# Editing a nanobody against a pyridoxamine 5'-phosphate oxidase domain protein

The target was a pyridoxamine 5'-phosphate oxidase N-terminal domain-containing protein from Ktedonobacterales. Its binding site comprised a glutamate-bearing strand and loop, flanked by short helices and further loops.

Target sequence: MSLELNPHVTERLRSDEIAWLNTVRPDGRPHSIPVWFLWEEESILIFSKPDNQKIRNLRQNHFVTLTLDNTRGGGDVVILEGTAELLEVGAANASIPTYNEKYSDGLKRIGVSPENFTKLYSQPIRIAITRLVG

Starting nanobody (VHH): EVQLVESGGGLVQAGGSLRLSCAASGFTFSDRIMYWYRQAPGKEREWVAAIFRRGTAKYADSVKGRFTISRDNSKNTVYLQMNSLKPEDTAVYYCNVPVTTWGKGSESYWGQGTQVTVSS

Co-folded model of the target and the binder:
Amino acid sequence: MSLELNPHVTERLRSDEIAWLNTVRPDGRPHSIPVWFLWEEESILIFSKPDNQKIRNLRQNHFVTLTLDNTRGGGDVVILEGTAELLEVGAANASIPTYNEKYSDGLKRIGVSPENFTKLYSQPIRIAITRLVG
Amino acid sequence: EVQLVESGGGLVQAGGSLRLSCAASGFTFSDRIMYWYRQAPGKEREWVAAIFRRGTAKYADSVKGRFTISRDNSKNTVYLQMNSLKPEDTAVYYCNVPVTTWGKGSESYWGQGTQVTVSS
């Protein structure tokens, strides 16, 4: 029924700060950007600014890949395939405390309160992981 | 066709209980996170609860400890048990699911809603 991930991959999903989210533009050209994310319940939660390029891409094409790489030489790369869903405002609110816990140092670094971050990054995206590629 | 049909609403006195149901069809129910929202007159729709594929539940602070969301995958049904109801819980309650369709990306589906009225 669901994808089973080994302990190494699940630890990377729990602990890595960024993932590279790959989406497809309406004209077929690829798009890749770094994102913060939370791994929960076999899915990935991202909070995004509304109406940016990745959101426009996902309105037409829900297929994504995610890449985790925290090495300089590419020696331990995690690549996942998934399908992305744009959630209604508020649908991920219960996960905000856990998300803020993961990114407490990151929020301090960029000088943004958790409240202001939530206002700015108001579009939740949930990605169901369908395949471990490598 | 995705369809969501809520039922179980009604009039109840403060302190009472109601159980809402949402029957779902047109998608693979067991693969989806299911959501309850509510909308009081003159207010924006607000999230109430979510239930993940394997049964983990999340709640808005305003209902935590009083409401319980559950699911029965064999019946394609999600439930909301509402206890210790207060007048401020008065709203139309909606079931919601985001679903992707080929060629259209992500799209959100809503039921017709069921009215809950809590009298003081």
């Amino acid at each position: 029924m669901s994808l089973e991930l080994n302990p190494h991959v699940t630890e990377r999903l729990r602990s890595d700060e960024i993932a590279w989210l790959n989406t497809v533009r309406p004209d077929g050209r690829p798009h890749s950007i770094p994102v913060w994310f939370l791994w929960e319940e076999e899915s990935i939660l991202i909070f995004s600014k509304p109406d940016n390029q990745k959101i426009r891409n996902l309105r037409q094409n829900h297929f994504v890949t995610l890449t985790l790489d925290n090495t300089r030489g590419g020696g331990d790369v995690v690549i996942l395939e998934g399908t992305a869903e744009l959630l209604e405002v508020g649908a991920a609110n219960a996960s905000i405390p856990t998300y803020n816990e993961k990114y407490s140092d990151g929020l301090k670094r960029i000088g943004v309160s958790p409240e202001n971050f939530t206002k700015l990054y108001s579009q939740p995206i949930r990605i169901a992981i369908t395949r471990l590629v490598g | 066709e995705v369809q969501l049909v809520e039922s179980g609403g009604g009039l109840v006195q403060a302190g009472g209980s109601l159980r809402l149901s949402c029957a779902a069809s047109g998608f693979t129910f067991s693969d989806r996170i299911m959501y309850w929202y509510r909308q009081a007159p003159g207010k924006e729709r607000e999230w109430v609860a979510a239930i993940f594929r394997r049964g983990t539940a999340k709640y808005a602070d305003s209902v935590k400890g009083r409401f319980t969301i559950s699911r029965d995958n064999s019946k394609n049904t999600v439930y909301l048990q509402m206890n210790s109801l207060k007048p401020e819980d008065t709203a139309v309650y909606y079931c919601n699911v985001p679903v992707t369709t080929w060629g259209k990306g992500s799209e959100s589906y809503w039921g017709q809603g069921t009215q809950v009225t809590v009298s003081s």

Residues are numbered sequentially along each chain, not by an antibody scheme. Each design was compared with the baseline, the best design up to that point. All structures and effects came from computational prediction, and none was measured.

## p.Arg54Asn

Binder Arg54, in CDR2, formed a salt bridge with target Glu42 and a hydrogen bond with target Ser2. For the p.Arg54Asn variant, predicted binding deteriorated, so the baseline stayed. No reliable pose emerged. Asparagine, short and neutral, presumably could not replace the charge pairing.

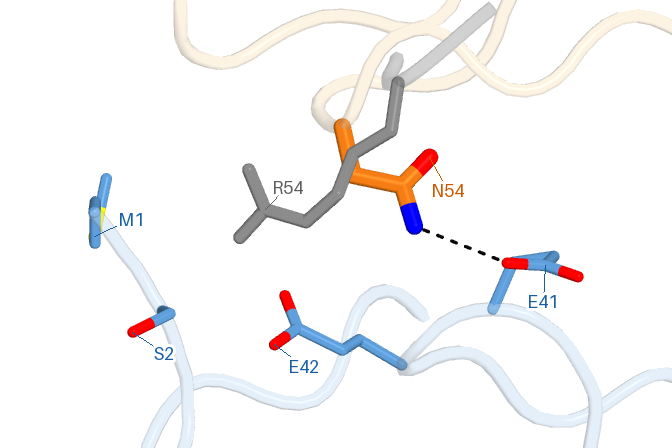
Close-up of p.Arg54Asn, with the old side chain gray, the new one orange, and target Met1, Ser2, Glu41 and Glu42 blue. Each close-up shows one of several predicted models, with close polar atoms joined by dashes; the discussion ignores those that don't recur across predictions.

## p.Ser108Arg

In CDR3, binder Ser108 lay against target Glu88 and hydrogen-bonded to it. Under p.Ser108Arg, the modelled interface became weaker, and the edit was dropped. The nanobody could not be placed with confidence. Arginine complements glutamate in charge, but may have been too long for so close a contact.

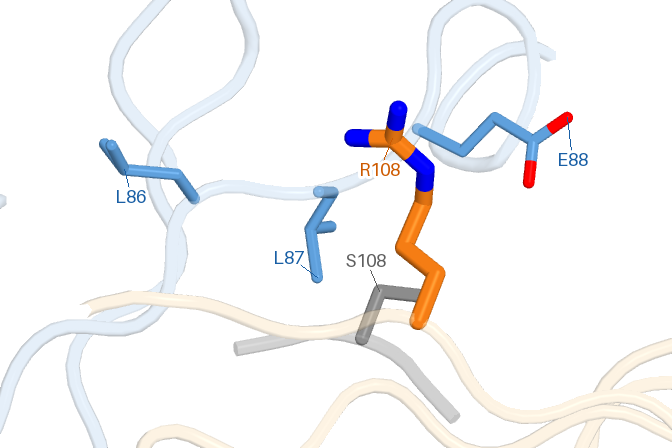
Close-up of p.Ser108Arg with target Leu86, Leu87 and Glu88.

## p.Pro98Val

Binder Pro98, in CDR3, rested on target Glu85 and Leu87. For p.Pro98Val, predicted binding was higher, and this became the baseline. Valine kept both contacts and added target Leu86, while binder Trp110 gained a hydrogen bond to target Glu88. A branched hydrophobic side chain with a freer backbone probably fitted the strand better.

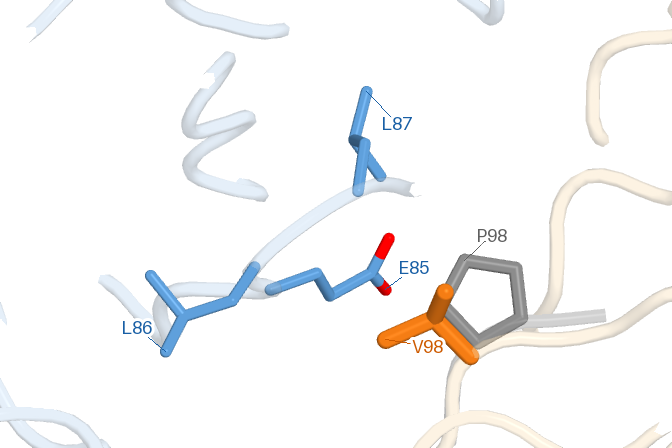
Close-up of p.Pro98Val with target Glu85, Leu86 and Leu87.

## p.Trp102Thr

Binder Trp102, also in CDR3, leaned on target Phe63. For the p.Trp102Thr variant, computed binding improved greatly, and the edit was carried forward. Threonine still touched Phe63, so the contacts did not explain the gain. Removing the bulky ring may have let the loop settle more easily.

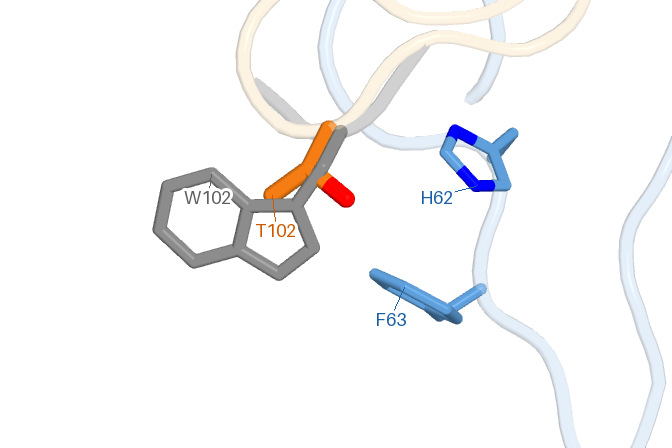
Close-up of p.Trp102Thr with target His62 and Phe63.

## p.Arg54Leu

In the new baseline, binder Arg54 still paired with target Glu42. Under p.Arg54Leu, the predicted interface became much weaker, and arginine was retained. Leucine only grazed Glu42, although binder Thr100 picked up contact with target Glu85. As with asparagine, losing the positive charge was the likely cost.

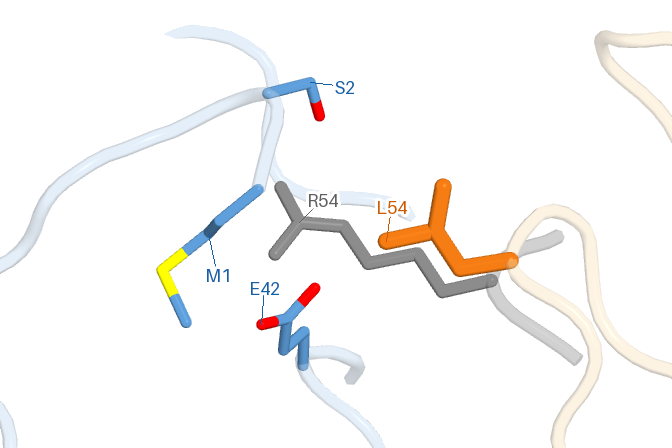
Close-up of p.Arg54Leu with target Met1, Ser2 and Glu42.

## p.Ser108Arg, revisited

This edit was repeated on the updated baseline, where binder Ser108 still hydrogen-bonded to target Glu88. Predicted binding was far lower, and serine stayed. Again the pose was uncertain, suggesting that the other CDR3 changes had made no room for arginine.

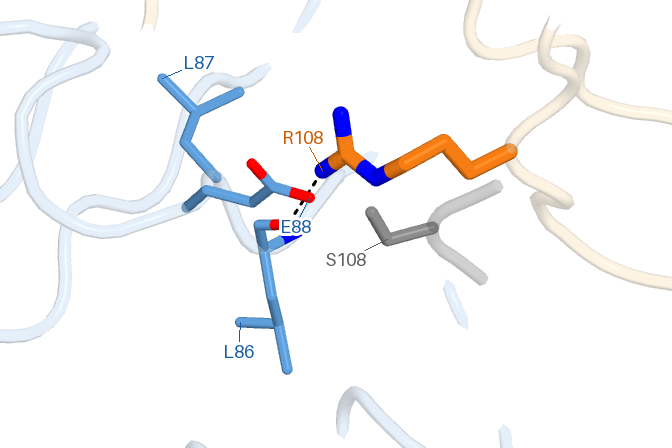
Close-up of the repeated p.Ser108Arg with target Leu86, Leu87 and Glu88.

## p.Ser106Gly

Binder Ser106, in CDR3, sat against target Glu85 and Leu86. It hydrogen-bonded to the Leu86 backbone, and its own backbone bonded to that of target Leu58. For the p.Ser106Gly variant, modelled binding deteriorated sharply, leaving the baseline unchanged. No dependable pose was found. Glycine removed the hydroxyl and probably loosened the loop.

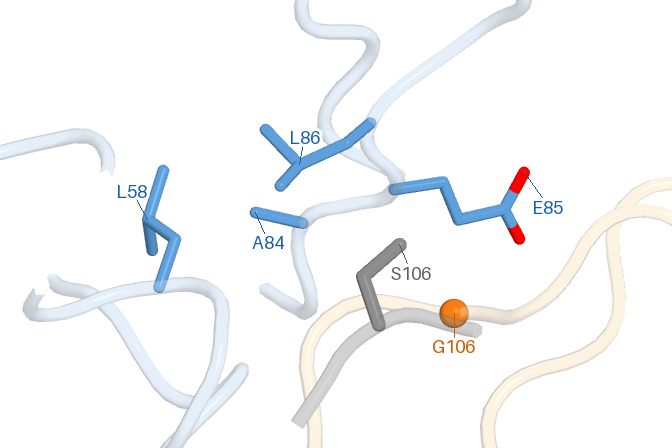
Close-up of p.Ser106Gly with target Leu58, Ala84, Glu85 and Leu86.

## p.Tyr35Glu

Binder Tyr35, in CDR1, covered target Ala91. Under p.Tyr35Glu, the computed interface became much weaker, and the edit was discarded. The complex had no well-defined arrangement. Exchanging an aromatic ring for a carboxylate likely sacrificed packing and brought negative charge to an already acidic surface.

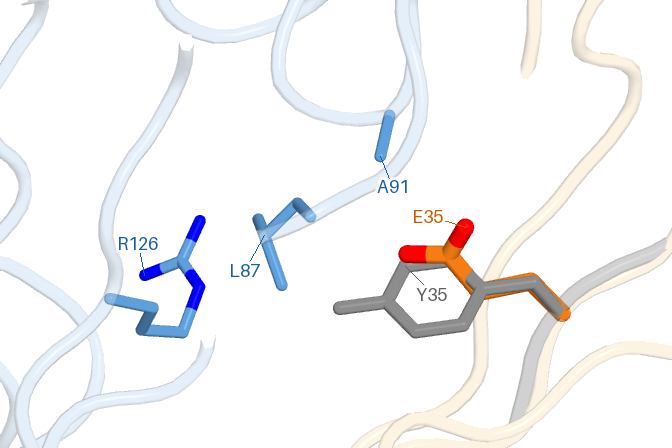
Close-up of p.Tyr35Glu, laid onto the baseline's pose, with target Leu87, Ala91 and Arg126.

## p.Arg53Leu

Binder Arg53, in CDR2, only brushed target Met1. For p.Arg53Leu, predicted binding was much lower, so arginine remained. The variant had no trustworthy pose, and so slight a contact could not explain the loss. Arginine may have supported the loop's shape or attracted the acidic site from a distance.

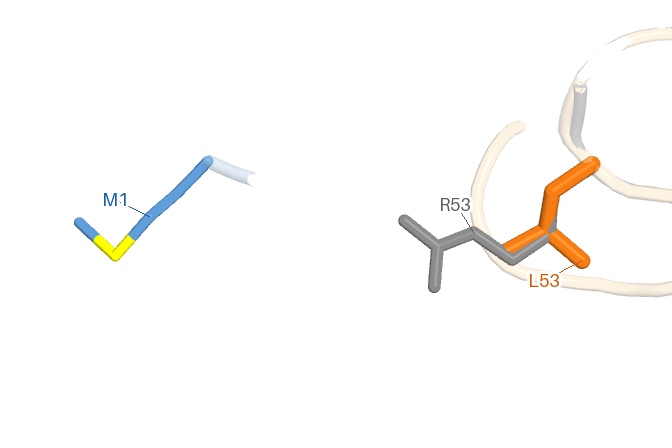
Close-up of p.Arg53Leu, laid onto the baseline's pose, with target Met1.

## p.Thr56Ser/p.Thr100Leu

Binder Thr56, in CDR2, touched and hydrogen-bonded to target Glu41, while Thr100, in CDR3, lay on target His62. For the p.Thr56Ser/p.Thr100Leu variant, predicted binding improved, and both edits entered the baseline.

Ser56 kept the hydrogen bond but not the packing, and Leu100 spanned target His62, Thr83 and Glu85. Binder Lys58 gained a salt bridge to target Glu41, while binder Val98 lost contact with target Leu86. Leucine's reach and the new charge pair may both have helped, but neither edit was tested alone.

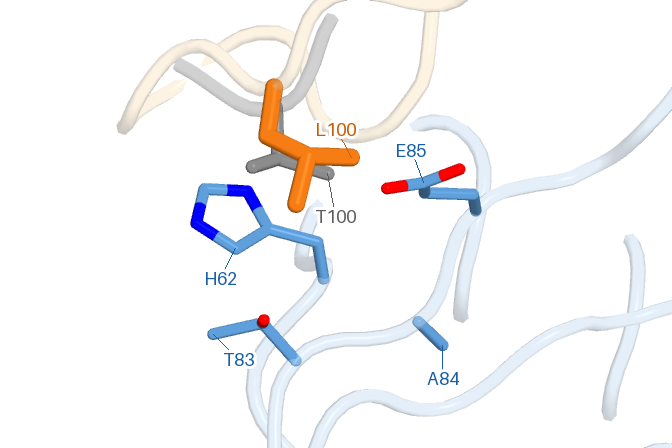
Close-up of p.Thr100Leu with target His62, Thr83, Ala84 and Glu85.

## p.Gly105Tyr

Binder Gly105, in CDR3, skimmed the target from Leu58 to His62. Under p.Gly105Tyr, the modelled interface became far weaker, and glycine stayed. Tyrosine met target Arg59 and Gln60, and binder Lys104 formed backbone hydrogen bonds with target Asn61 and His62. However, binder Ser106 lost its bond to target Leu58 and its packing against target Leu86, suggesting that the ring displaced the loop.

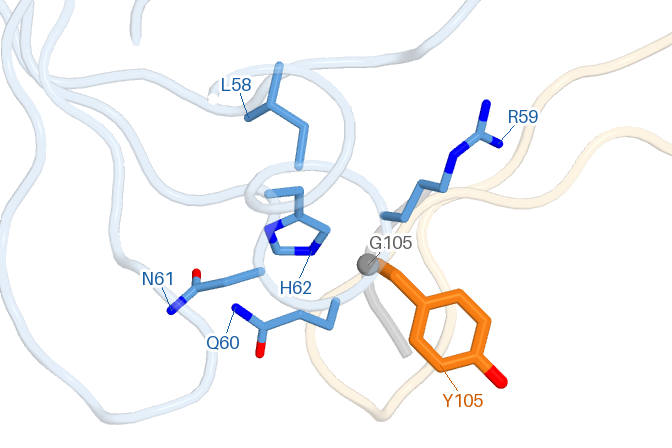
Close-up of p.Gly105Tyr with target Leu58, Arg59, Gln60, Asn61 and His62.

## p.Phe52Trp/p.Ser106Lys

Binder Phe52, in CDR2, lay against target Glu41 and Arg126, while Ser106 linked CDR3 to target Leu58, Glu85 and Leu86. For p.Phe52Trp/p.Ser106Lys, predicted binding was far lower, and neither edit was kept. The pose was unresolved. Both replacements were larger, and either could have crowded the interface.

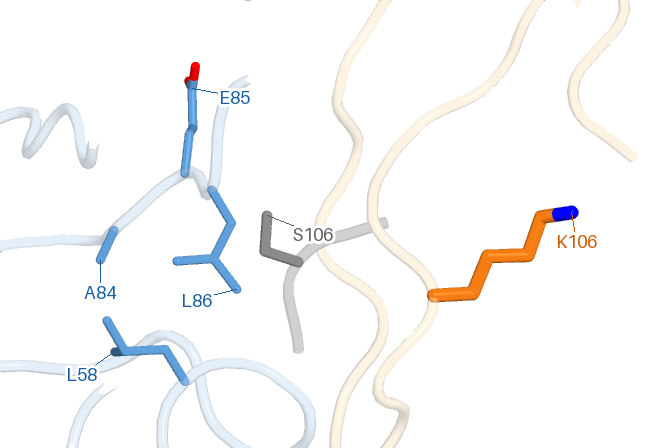
Close-up of p.Ser106Lys, laid onto the baseline's pose, with target Leu58, Ala84, Glu85 and Leu86.

## p.Arg53Asp/p.Leu100Tyr

Binder Arg53 scarcely reached target Met1, whereas Leu100 contacted target His62, Thr83 and Glu85. For the p.Arg53Asp/p.Leu100Tyr variant, computed binding deteriorated severely, and the baseline stood. No convincing pose resulted. Charge reversal near an acidic surface, tyrosine's bulk, or both could have been responsible.

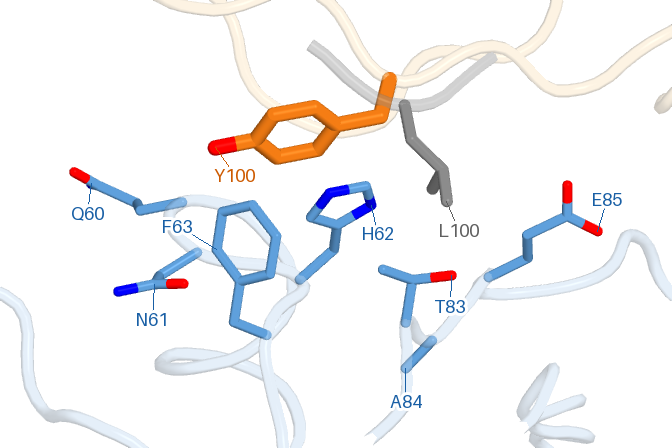
Close-up of p.Leu100Tyr with target residues including His62, Phe63, Thr83 and Glu85.

## p.Gly105Leu

This edit placed an aliphatic side chain where binder Gly105 passed lightly over target Leu58 to His62. Under p.Gly105Leu, the predicted interface became much weaker, and the edit was set aside. Leucine touched target Gln60 and binder Lys104 gained contacts, but binder Ser106 lost its bond to target Leu58 and its packing on target Glu85 and Leu86. The loop had apparently shifted again.

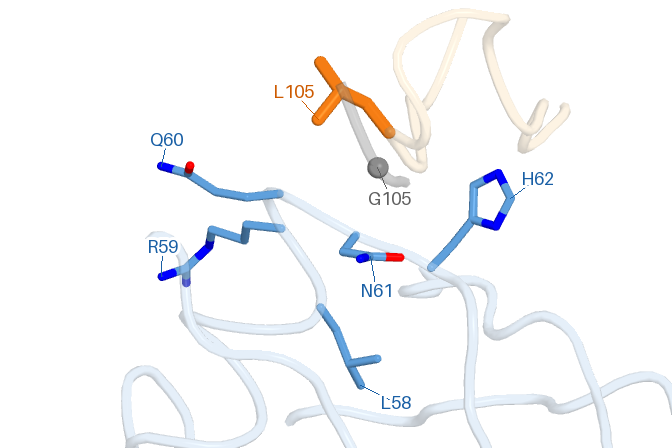
Close-up of p.Gly105Leu with target Leu58, Arg59, Gln60, Asn61 and His62.

## p.Arg53Lys/p.Thr102Asn

Both binder positions were peripheral in this baseline: Arg53 grazed target Met1, and Thr102 grazed target His62 and Phe63. For p.Arg53Lys/p.Thr102Asn, predicted binding was about steady, so the baseline was kept. Lys53 made no consistent target contact, while Asn102 rested on Phe63. Preserving positive charge at 53 and a small polar group at 102 may have sufficed, though opposing effects could have cancelled.

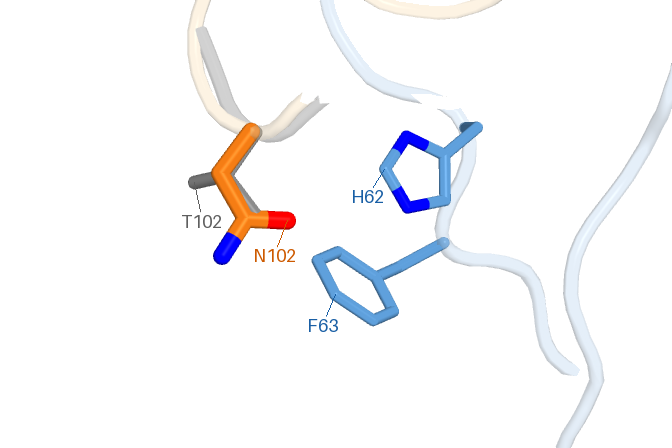
Close-up of p.Thr102Asn with target His62 and Phe63.

## p.Gly105Asn

Here a polar side chain replaced binder Gly105 beside target Leu58 to His62. For the p.Gly105Asn variant, modelled binding deteriorated greatly, and glycine was retained. Asparagine contacted target Arg59 and Gln60, and its backbone bonded to target His62. Yet binder Ser106 again lost its bond to target Leu58, binder Leu100 left target Glu85, and binder Lys58 lost its salt bridge to target Glu41. Aromatic, aliphatic and polar replacements all fared alike, suggesting a need for glycine's size or flexibility.

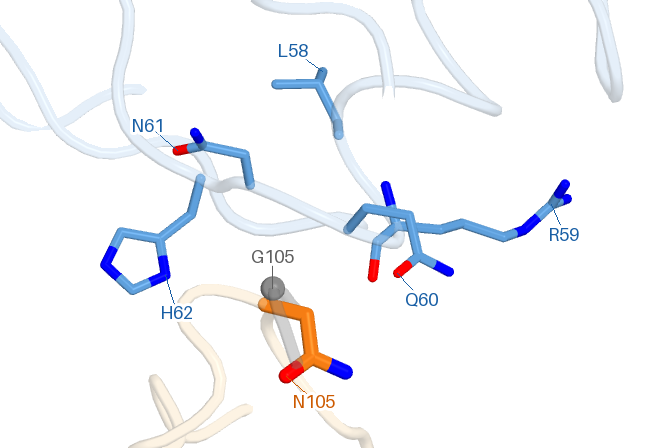
Close-up of p.Gly105Asn with target Leu58, Arg59, Gln60, Asn61 and His62.

## p.Val98Thr

Binder Val98 packed against target Glu85 and Leu87. Under p.Val98Thr, the computed interface became weaker, and valine stayed. Threonine kept only Glu85. Binder Gly105 gained a bond to target His62, but binder Tyr37 lost its contacts with target Glu88, and binder Lys58 its salt bridge to target Glu41. The two side chains are similarly shaped, so the hydroxyl was probably a poor partner for Leu87.

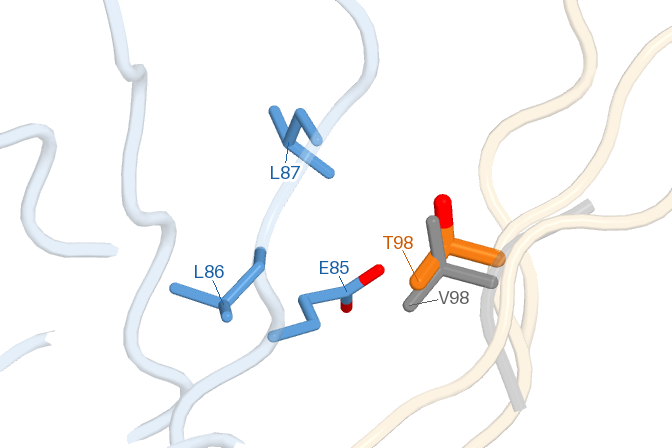
Close-up of p.Val98Thr with target Glu85, Leu86 and Leu87.

## What this target wants from a binder

The best design carried p.Thr56Ser/p.Pro98Val/p.Thr100Leu/p.Trp102Thr. It had a confidently modelled interface and far better predicted binding than the starting nanobody.

Final sequence: EVQLVESGGGLVQAGGSLRLSCAASGFTFSDRIMYWYRQAPGKEREWVAAIFRRGSAKYADSVKGRFTISRDNSKNTVYLQMNSLKPEDTAVYYCNVVVLTTGKGSESYWGQGTQVTVSS

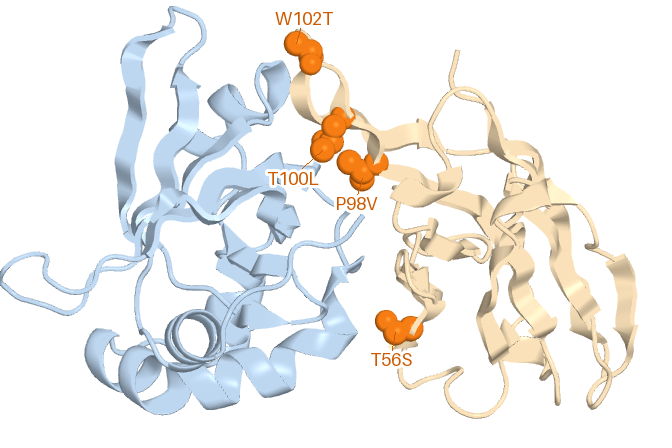
The whole final complex, with the target pale blue, the binder pale orange and the side chains that differ from the start as orange spheres.

The predictions favored positive charge facing the target's glutamates. Binder Arg54 paired with Glu42, and a basic residue seemed useful at binder position 53 despite little direct contact. Binder Arg32 and Lys58, never edited, paired with target Glu85 and with Glu40 and Glu41, respectively, while binder Ser56 also hydrogen-bonded to Glu41.

Aromatic binder residues supplied much of the packing: Tyr35 on target Ala91, Phe52 on target Glu41 and Arg126, and framework Tyr37, Trp47 and Trp110 along target Glu88 to Ala94. Of these, only Tyr35 was tested alone.

In CDR3, the predictions favored hydrophobic valine at 98, a small polar residue at 102, glycine at 105, and hydrogen-bonding serines at 106 and 108. Leucine suited position 100, although it arrived together with Ser56. The predictions argued against neutralizing binder positions 53 or 54, placing an acid at 35, adding bulk at 105 or 108, or trading the hydrogen bonds of Ser106 for new contacts nearby.